The target is a bacterial N-acetylmuramoyl-L-alanine amidase, possibly a single domain of it.

Target sequence: MMNHSKAVLWTVFGLLGWAFVAPTPSYAGQADVVGVEARKSSDATYRFSVTVSHADTGWDHYADAWQVIGPDGAVLGERILAHPHVNEQPFTRSLSGVGIPNGITSVTVRARDLVHGFGGQEIAIDLPEKIGDVATAP

Starting minibinder: QSYYEMFAEKKAKYPESVQKKISAQFPEFMKIIEKMVKKEGGDSPAARKQVEGDIDDFMKWVAAQQ

A model of the two together, with the target as the first chain:
Amino acid sequence: MMNHSKAVLWTVFGLLGWAFVAPTPSYAGQADVVGVEARKSSDATYRFSVTVSHADTGWDHYADAWQVIGPDGAVLGERILAHPHVNEQPFTRSLSGVGIPNGITSVTVRARDLVHGFGGQEIAIDLPEKIGDVATAP
Amino acid sequence: QSYYEMFAEKKAKYPESVQKKISAQFPEFMKIIEKMVKKEGGDSPAARKQVEGDIDDFMKWVAAQQ
């Protein structure tokens, strides 16, 4: 009495390869834009209210500006952030009278810190079309 | 009214212990205010409004530093 089985080709189940991309390590150091509000003030001018998050530690390391960037990389507006916000994160500052040429329909907002410069989270926003209208992002 | 006078008036409304902390950090803060005003093309109604808000927020921040 003998059990003989010829080797049958084992079909290996194809796994859907979910490549787990390890989460990018979170570290303090870069200033993140976490909210943007844009209001159309006139035909070609806007008010921006921008919310920034950064692990400010004092005068030697804090978020010191945010910028409105056109689609060609031009700086259309810059808000200097006048002091550290060590205990009041996230925080919001506004800039009025930001001139944006007609034909530009979307801008990007980025933040700078004294040590790392730019490179944190940026937010793109579609501009409001009518005077008095408000857009928000995210 | 100069920005120094505006600063002094706003500082005077705080307790003396807070006023001392405000004064200790004034040089660093005013360097940035002067840069901001220069960037805006000098003293203007828009620059003044922005500076006034920044002074208020600076003093609130200092007052919160136990």

All structures and effects on binding described here are computed, and none has been tested by experiment.

What does F29Q+F58L, in the binder's second and third helices, do to the starting design? Computed binding goes down. Binder F29 rests against target W59 and A82, which glutamine hardly reaches. Leucine at 58 still meets target H83, but the backbone hydrogen bond to it is gone. Aromatic rings probably cover this surface better, though the two effects cannot be separated. The start remains the working design.

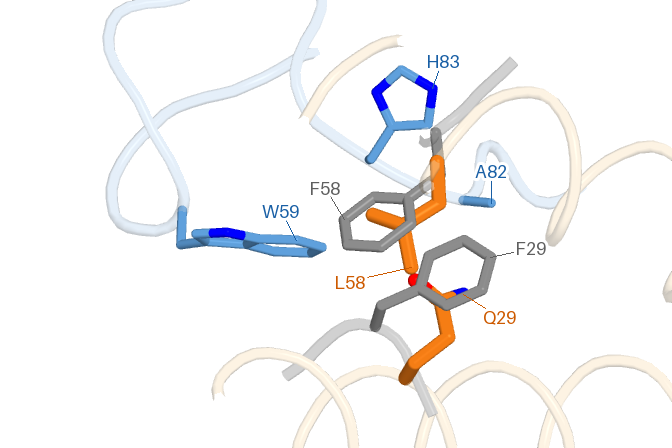
F29Q+F58L beside target W59, A82 and H83, with old side chains in gray, new ones in orange and target residues in blue. Dashes in these pictures mark polar contacts in a single prediction; some don't hold up in repeat predictions, and the text doesn't count them.

How does the candidate with F26E+K39V, both in the second helix, fare? It is far inferior by the score and is set aside. Binder F26 has no steady contact with the target, while K39 lies against target E78 and I80 and hydrogen-bonds to the E78 backbone. Losing that attachment may matter, but the candidate cannot be placed reliably on the target, so its own contacts are unknown.

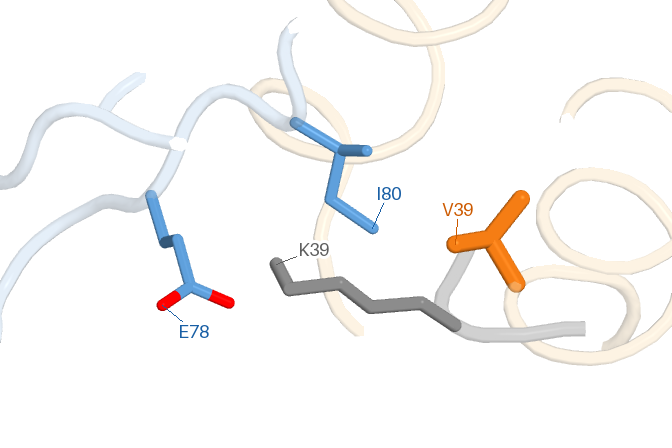
K39V near target E78 and I80, with the candidate laid onto the starting design's pose.

What about E5D+P45E, in the first and third helices? The pair is predicted to be neutral and is not kept. Neither position holds a contact with the target before or after, which fits the lack of an effect.

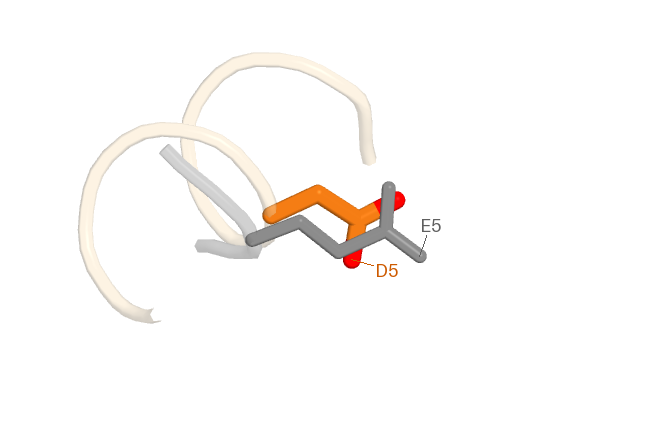
E5D, with no target residue close enough to be drawn.

What happens when I32N puts a polar amide in the second helix? Computed binding goes up sharply. The isoleucine leans on target W59 and A82. Asparagine stays against A82 and adds hydrogen bonds to target Y62 and the A82 backbone. Its amide can both donate and accept hydrogen bonds, so it probably satisfies polar groups on these loops that a hydrocarbon cannot. This candidate becomes the working design.

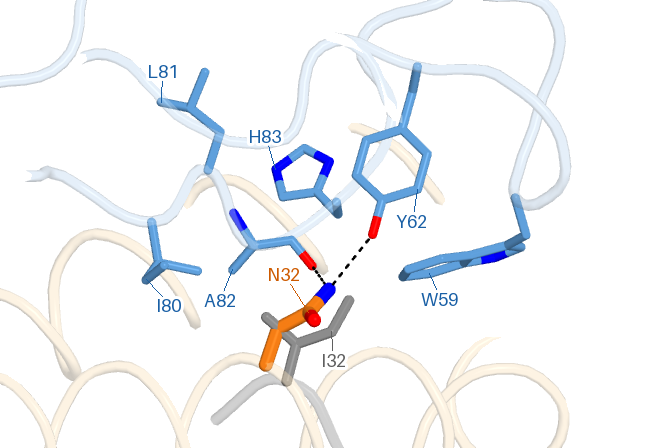
I32N among target W59, Y62, A82 and their neighbors.

With N32 in the binder, what does F26E+K39V do? It outperforms the working design in silico, and both changes are carried forward. Binder E26 makes no lasting target contact. Valine at 39 still touches target E78 but gives up the lysine's salt bridge to it and its contact with target I80. Elsewhere, binder E40 settles against target L95, and binder D57 packs less closely with target R93. These shifts do not clearly explain the gain. The same pair is strongly unfavorable in the starting design, so N32 may secure the pose enough to make the lysine dispensable.

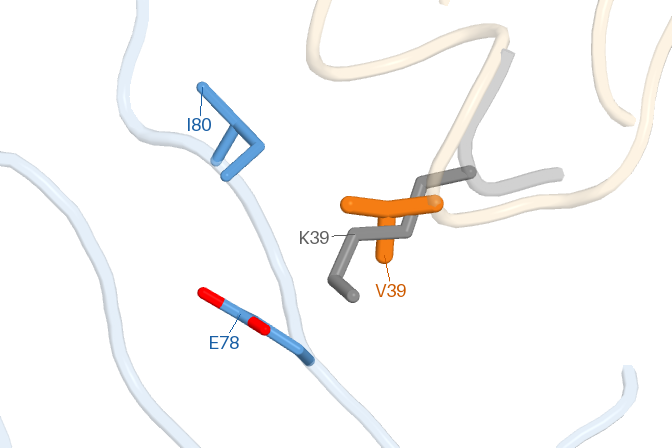
K39V beside target E78 and I80.

Does S17A, in the second helix, make a difference? The candidate is about level by the score. Neither serine nor alanine engages the target from this position, and the working design keeps S17.

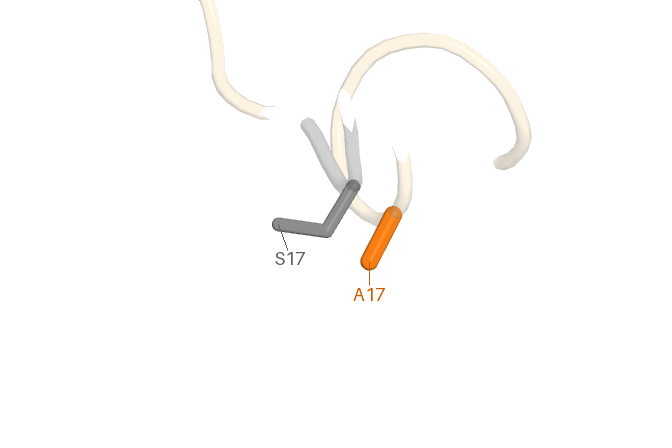
S17A, with no target residue near enough to appear.

How does N32H, which exchanges the amide for a ring, compare? It is predicted to be strongly deleterious, so N32 stays. Histidine keeps a hydrogen bond to target Y62 and touches target W59 and A82, but loses the bond to the A82 backbone. Binder Q25 and V39 also lose packing, and binder K35 comes near the like charge of target R112. The larger ring probably cannot reproduce the geometry of the amide and disturbs the fit along the helix.

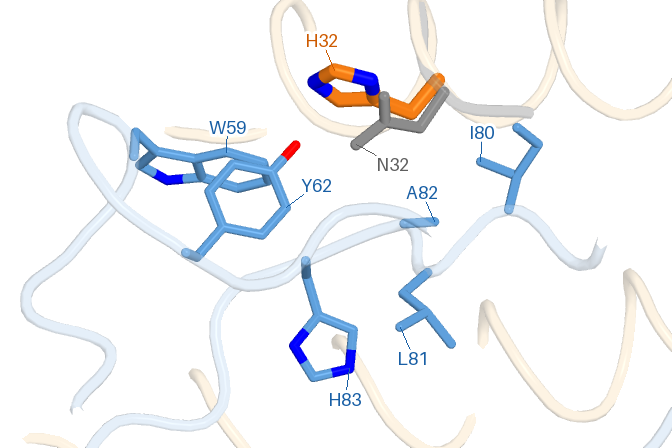
N32H with target W59, Y62, A82 and nearby residues.

What comes of F29Y+E40I, both in the second helix? Computed binding is essentially unchanged, and neither change is retained. Tyrosine preserves the phenylalanine's contacts with target W59 and A82 and also reaches target H83, consistent with an aromatic ring suiting this spot. Isoleucine at 40 drops the glutamate's contact with target L95, with no evident net cost.

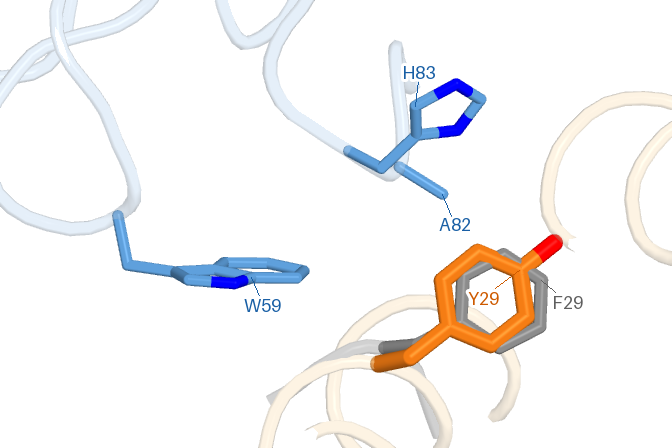
F29Y against target W59, A82 and H83.

What is the effect of E40K+D54N, which replaces acids in the second and third helices? The candidate underperforms badly in silico and is dropped. Binder D54 forms salt bridges with R79 and R93 on the target's strands, whereas neutral asparagine bonds to the backbone of target I80 and A82. Lysine at 40 leaves target L95 for a salt bridge with target E78, and several neighboring contacts rearrange. Removing the negative charge between the arginines is a plausible cause, although neither change is tested alone.

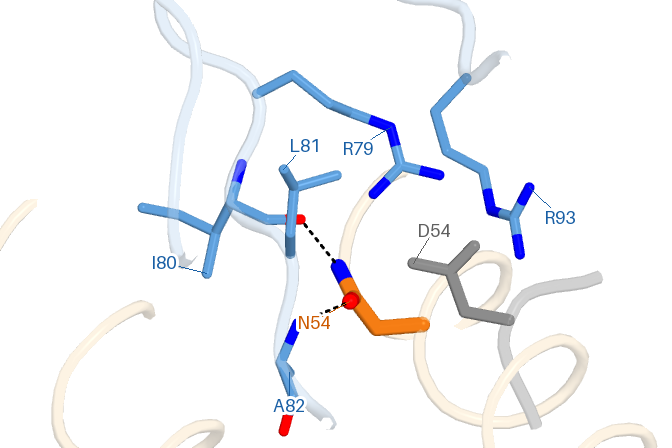
D54N near target R79, I80, A82 and R93.

How do the more hydrophobic side chains of E28I+Q50W perform? The pair is computed to be unfavorable and is not adopted. In the second helix, isoleucine lies against target W59 as the glutamate does. In the third, glutamine rests on target R79, which the bulkier tryptophan only grazes. That looser contact may contribute, but either change could be responsible.

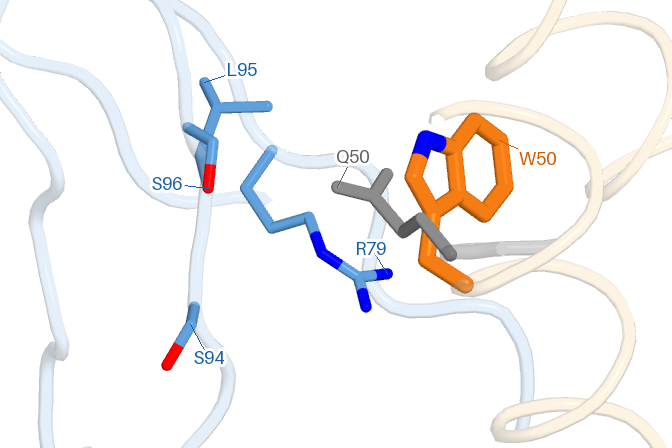
Q50W near target R79, S94, L95 and S96.

What does F58K do in the third helix? Computed binding goes down steeply, and F58 is retained. Lysine still reaches target H83, as the phenylalanine does, but binder W61 shifts from target H83 and P84 toward E88. Binder K35 also approaches the positive charge of target R112. A flexible, charged chain seems a poor substitute for a ring that supports the packing along this loop. The earlier candidate containing F58L fits that reading.

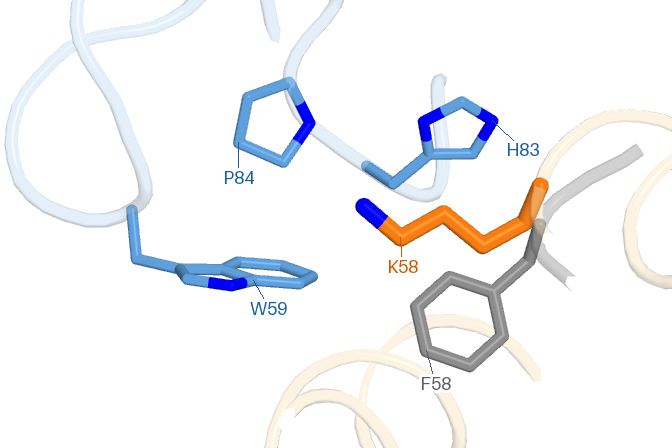
F58K beside target W59, H83 and P84.

What follows from reversing two charges in the second helix with E28R+E40K? The result is predicted to be neutral, leaving the working design as it is. Arginine maintains the contact with target W59 and adds a hydrogen bond to its backbone and a salt bridge to target D60. Lysine at 40 only brushes target L95 and S96. Added contacts evidently need not improve a prediction. Since E40K is tolerated here, suspicion for the drop with E40K+D54N falls more on D54N.

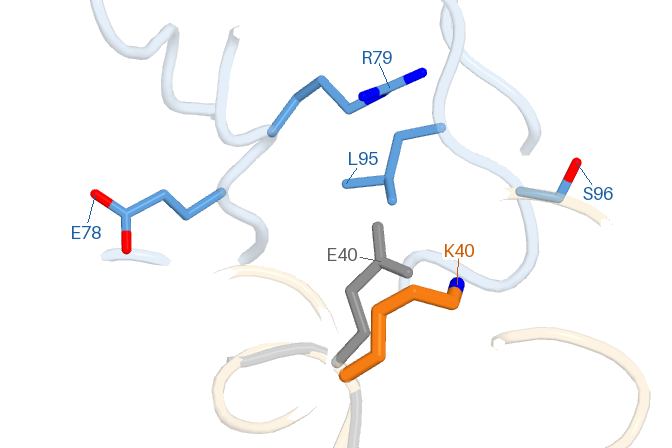
E40K near target E78, R79, L95 and S96.

Where does Q50Y alone rank? It ties roughly with the working design in silico and is not kept. Tyrosine trades the glutamine's contact with target R79 for one with target L95 and a hydrogen bond to the backbone of target S96. Meanwhile binder E40 leaves L95, and binder D54 loses its salt bridge to target R93. The gains and losses may cancel.

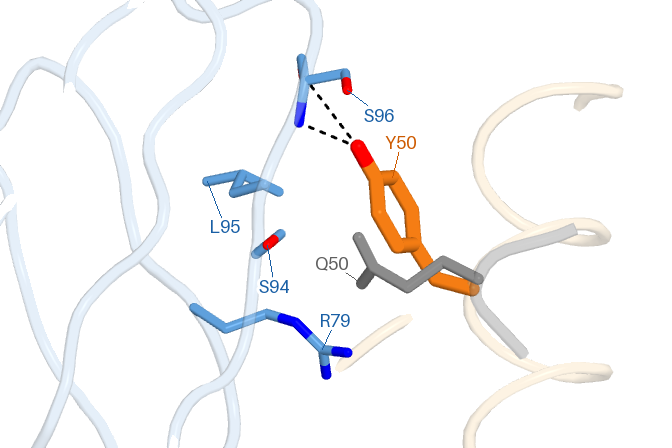
Q50Y alongside target R79, L95 and S96.

And Q25M+Q50F, in the second and third helices? Computed binding holds about steady, so both glutamines remain. Methionine lies against target W59 without the glutamine's hydrogen bond, and binder F29 loses touch with that tryptophan. Phenylalanine at 50 spans target R79 and L95. Together with Q50Y, this suggests that position 50 accepts a modest aromatic ring without profiting from it.

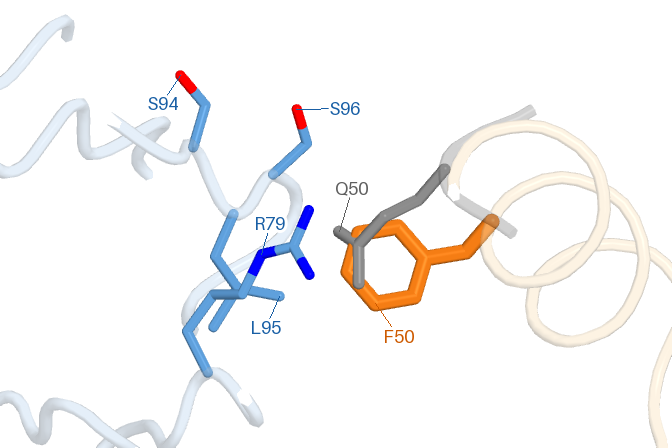
Q50F beside target R79, S94, L95 and S96.

How does the design respond to N32L+D57T, in the second and third helices? It becomes far inferior by the score, and the pair is rejected. Leucine is close to asparagine in size, but its side chain cannot hydrogen-bond to target Y62 or the A82 backbone. Threonine lacks the charge behind the aspartate's salt bridge to target R93. No dependable bound arrangement emerges, so the cause is uncertain, though losing the amide fits the other results at position 32.

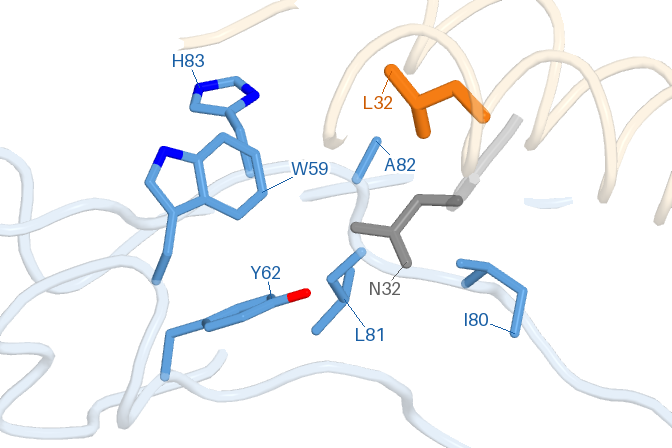
N32L near target W59, Y62 and A82, with the candidate laid onto the working design's pose.

Does shortening a second-helix side chain with V39A matter? The change is computed to be neutral. Valine sits against target E78 and alanine scarcely reaches it, so that contact appears to contribute little. The working design continues with V39.

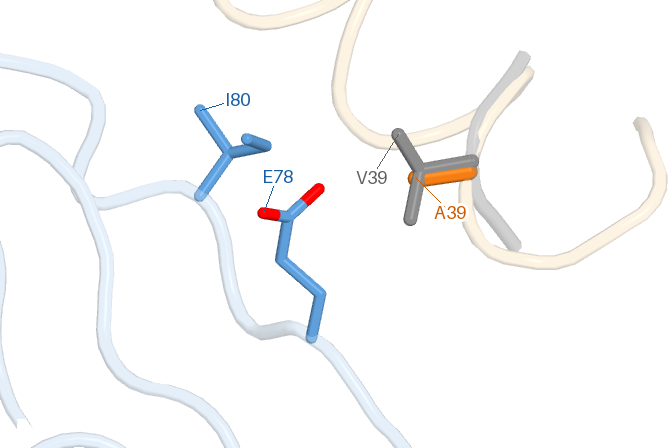
V39A next to target E78 and I80.

What about E40M+D57S, which replaces acids in the second and third helices? The pair is predicted to be beneficial, and both changes enter the working design. Methionine only skims target L95, where the glutamate makes firmer contact. Serine exchanges the aspartate's salt bridge with target R93 for hydrogen bonds to target H83 and R93. Binder W61 now touches target V86 and bonds to its backbone, and binder V39 reaches target I80. The small hydroxyl side chain may let the third helix fit the loop better, but the credit belongs to the pair.

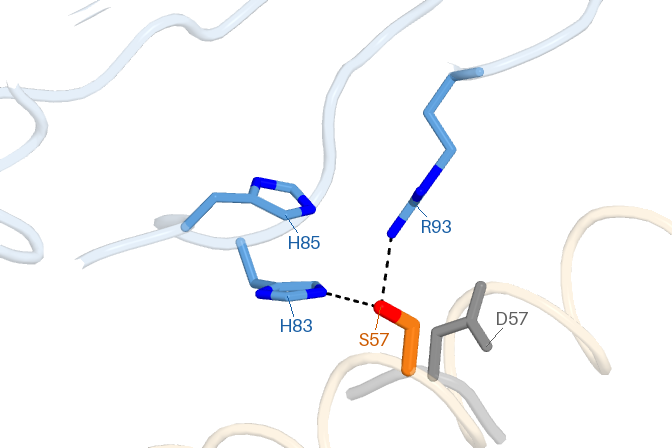
D57S among target H83, H85 and R93.

What happens when W61N puts a small amide in place of a large ring in the third helix? The candidate performs about equally in silico, and W61 stays. Tryptophan spreads over target H83, P84, V86 and E88 and bonds to the V86 backbone. Asparagine keeps the H83 contact and hydrogen-bonds to E88. Either the new bond compensates, or the tryptophan's broad contact matters less than it appears to.

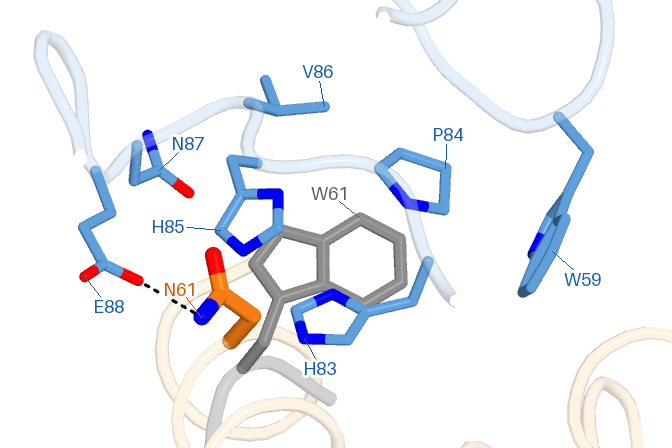
W61N beside target H83, P84, V86, E88 and their neighbors.

The best design in the series carries F26E+I32N+K39V+E40M+D57S. It is far superior to the start by the score, and its interface is predicted with confidence.

Its sequence: QSYYEMFAEKKAKYPESVQKKISAQEPEFMKNIEKMVKVMGGDSPAARKQVEGDIDSFMKWVAAQQ

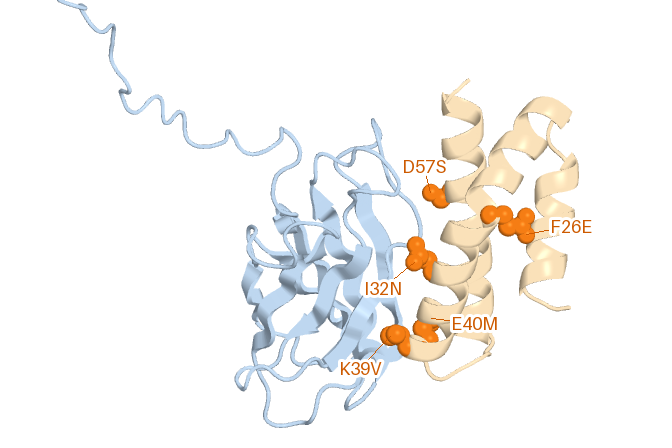
The whole final complex, with the target in pale blue, the binder in pale orange and the side chains that differ from the start as orange spheres.

The predictions favor a binder whose second and third helices combine precise polar contacts with aromatic packing. The clearest preference is for asparagine at binder position 32, bonded to target Y62 and the A82 backbone. Designs with isoleucine, histidine or leucine there rank far lower. Binder position 58 favors phenylalanine against target W59 and H83. Paired changes give less direct support to an aromatic ring at 29 against target W59 and A82, an acid at 54 by target R79 and R93, and serine at 57 bonded to target H83 and R93. For binder D54, the bridge to R79 may matter more, since several neutral candidates lose the one to R93.

Binder positions 25, 28, 39, 40, 50 and 61 each tolerate some variation, while K35 and M36, which cover target I80, are untested. The changes to avoid are those that replace the amide at 32 or put lysine at 58, and probably those that remove the ring at 29 or neutralize the acid at 54.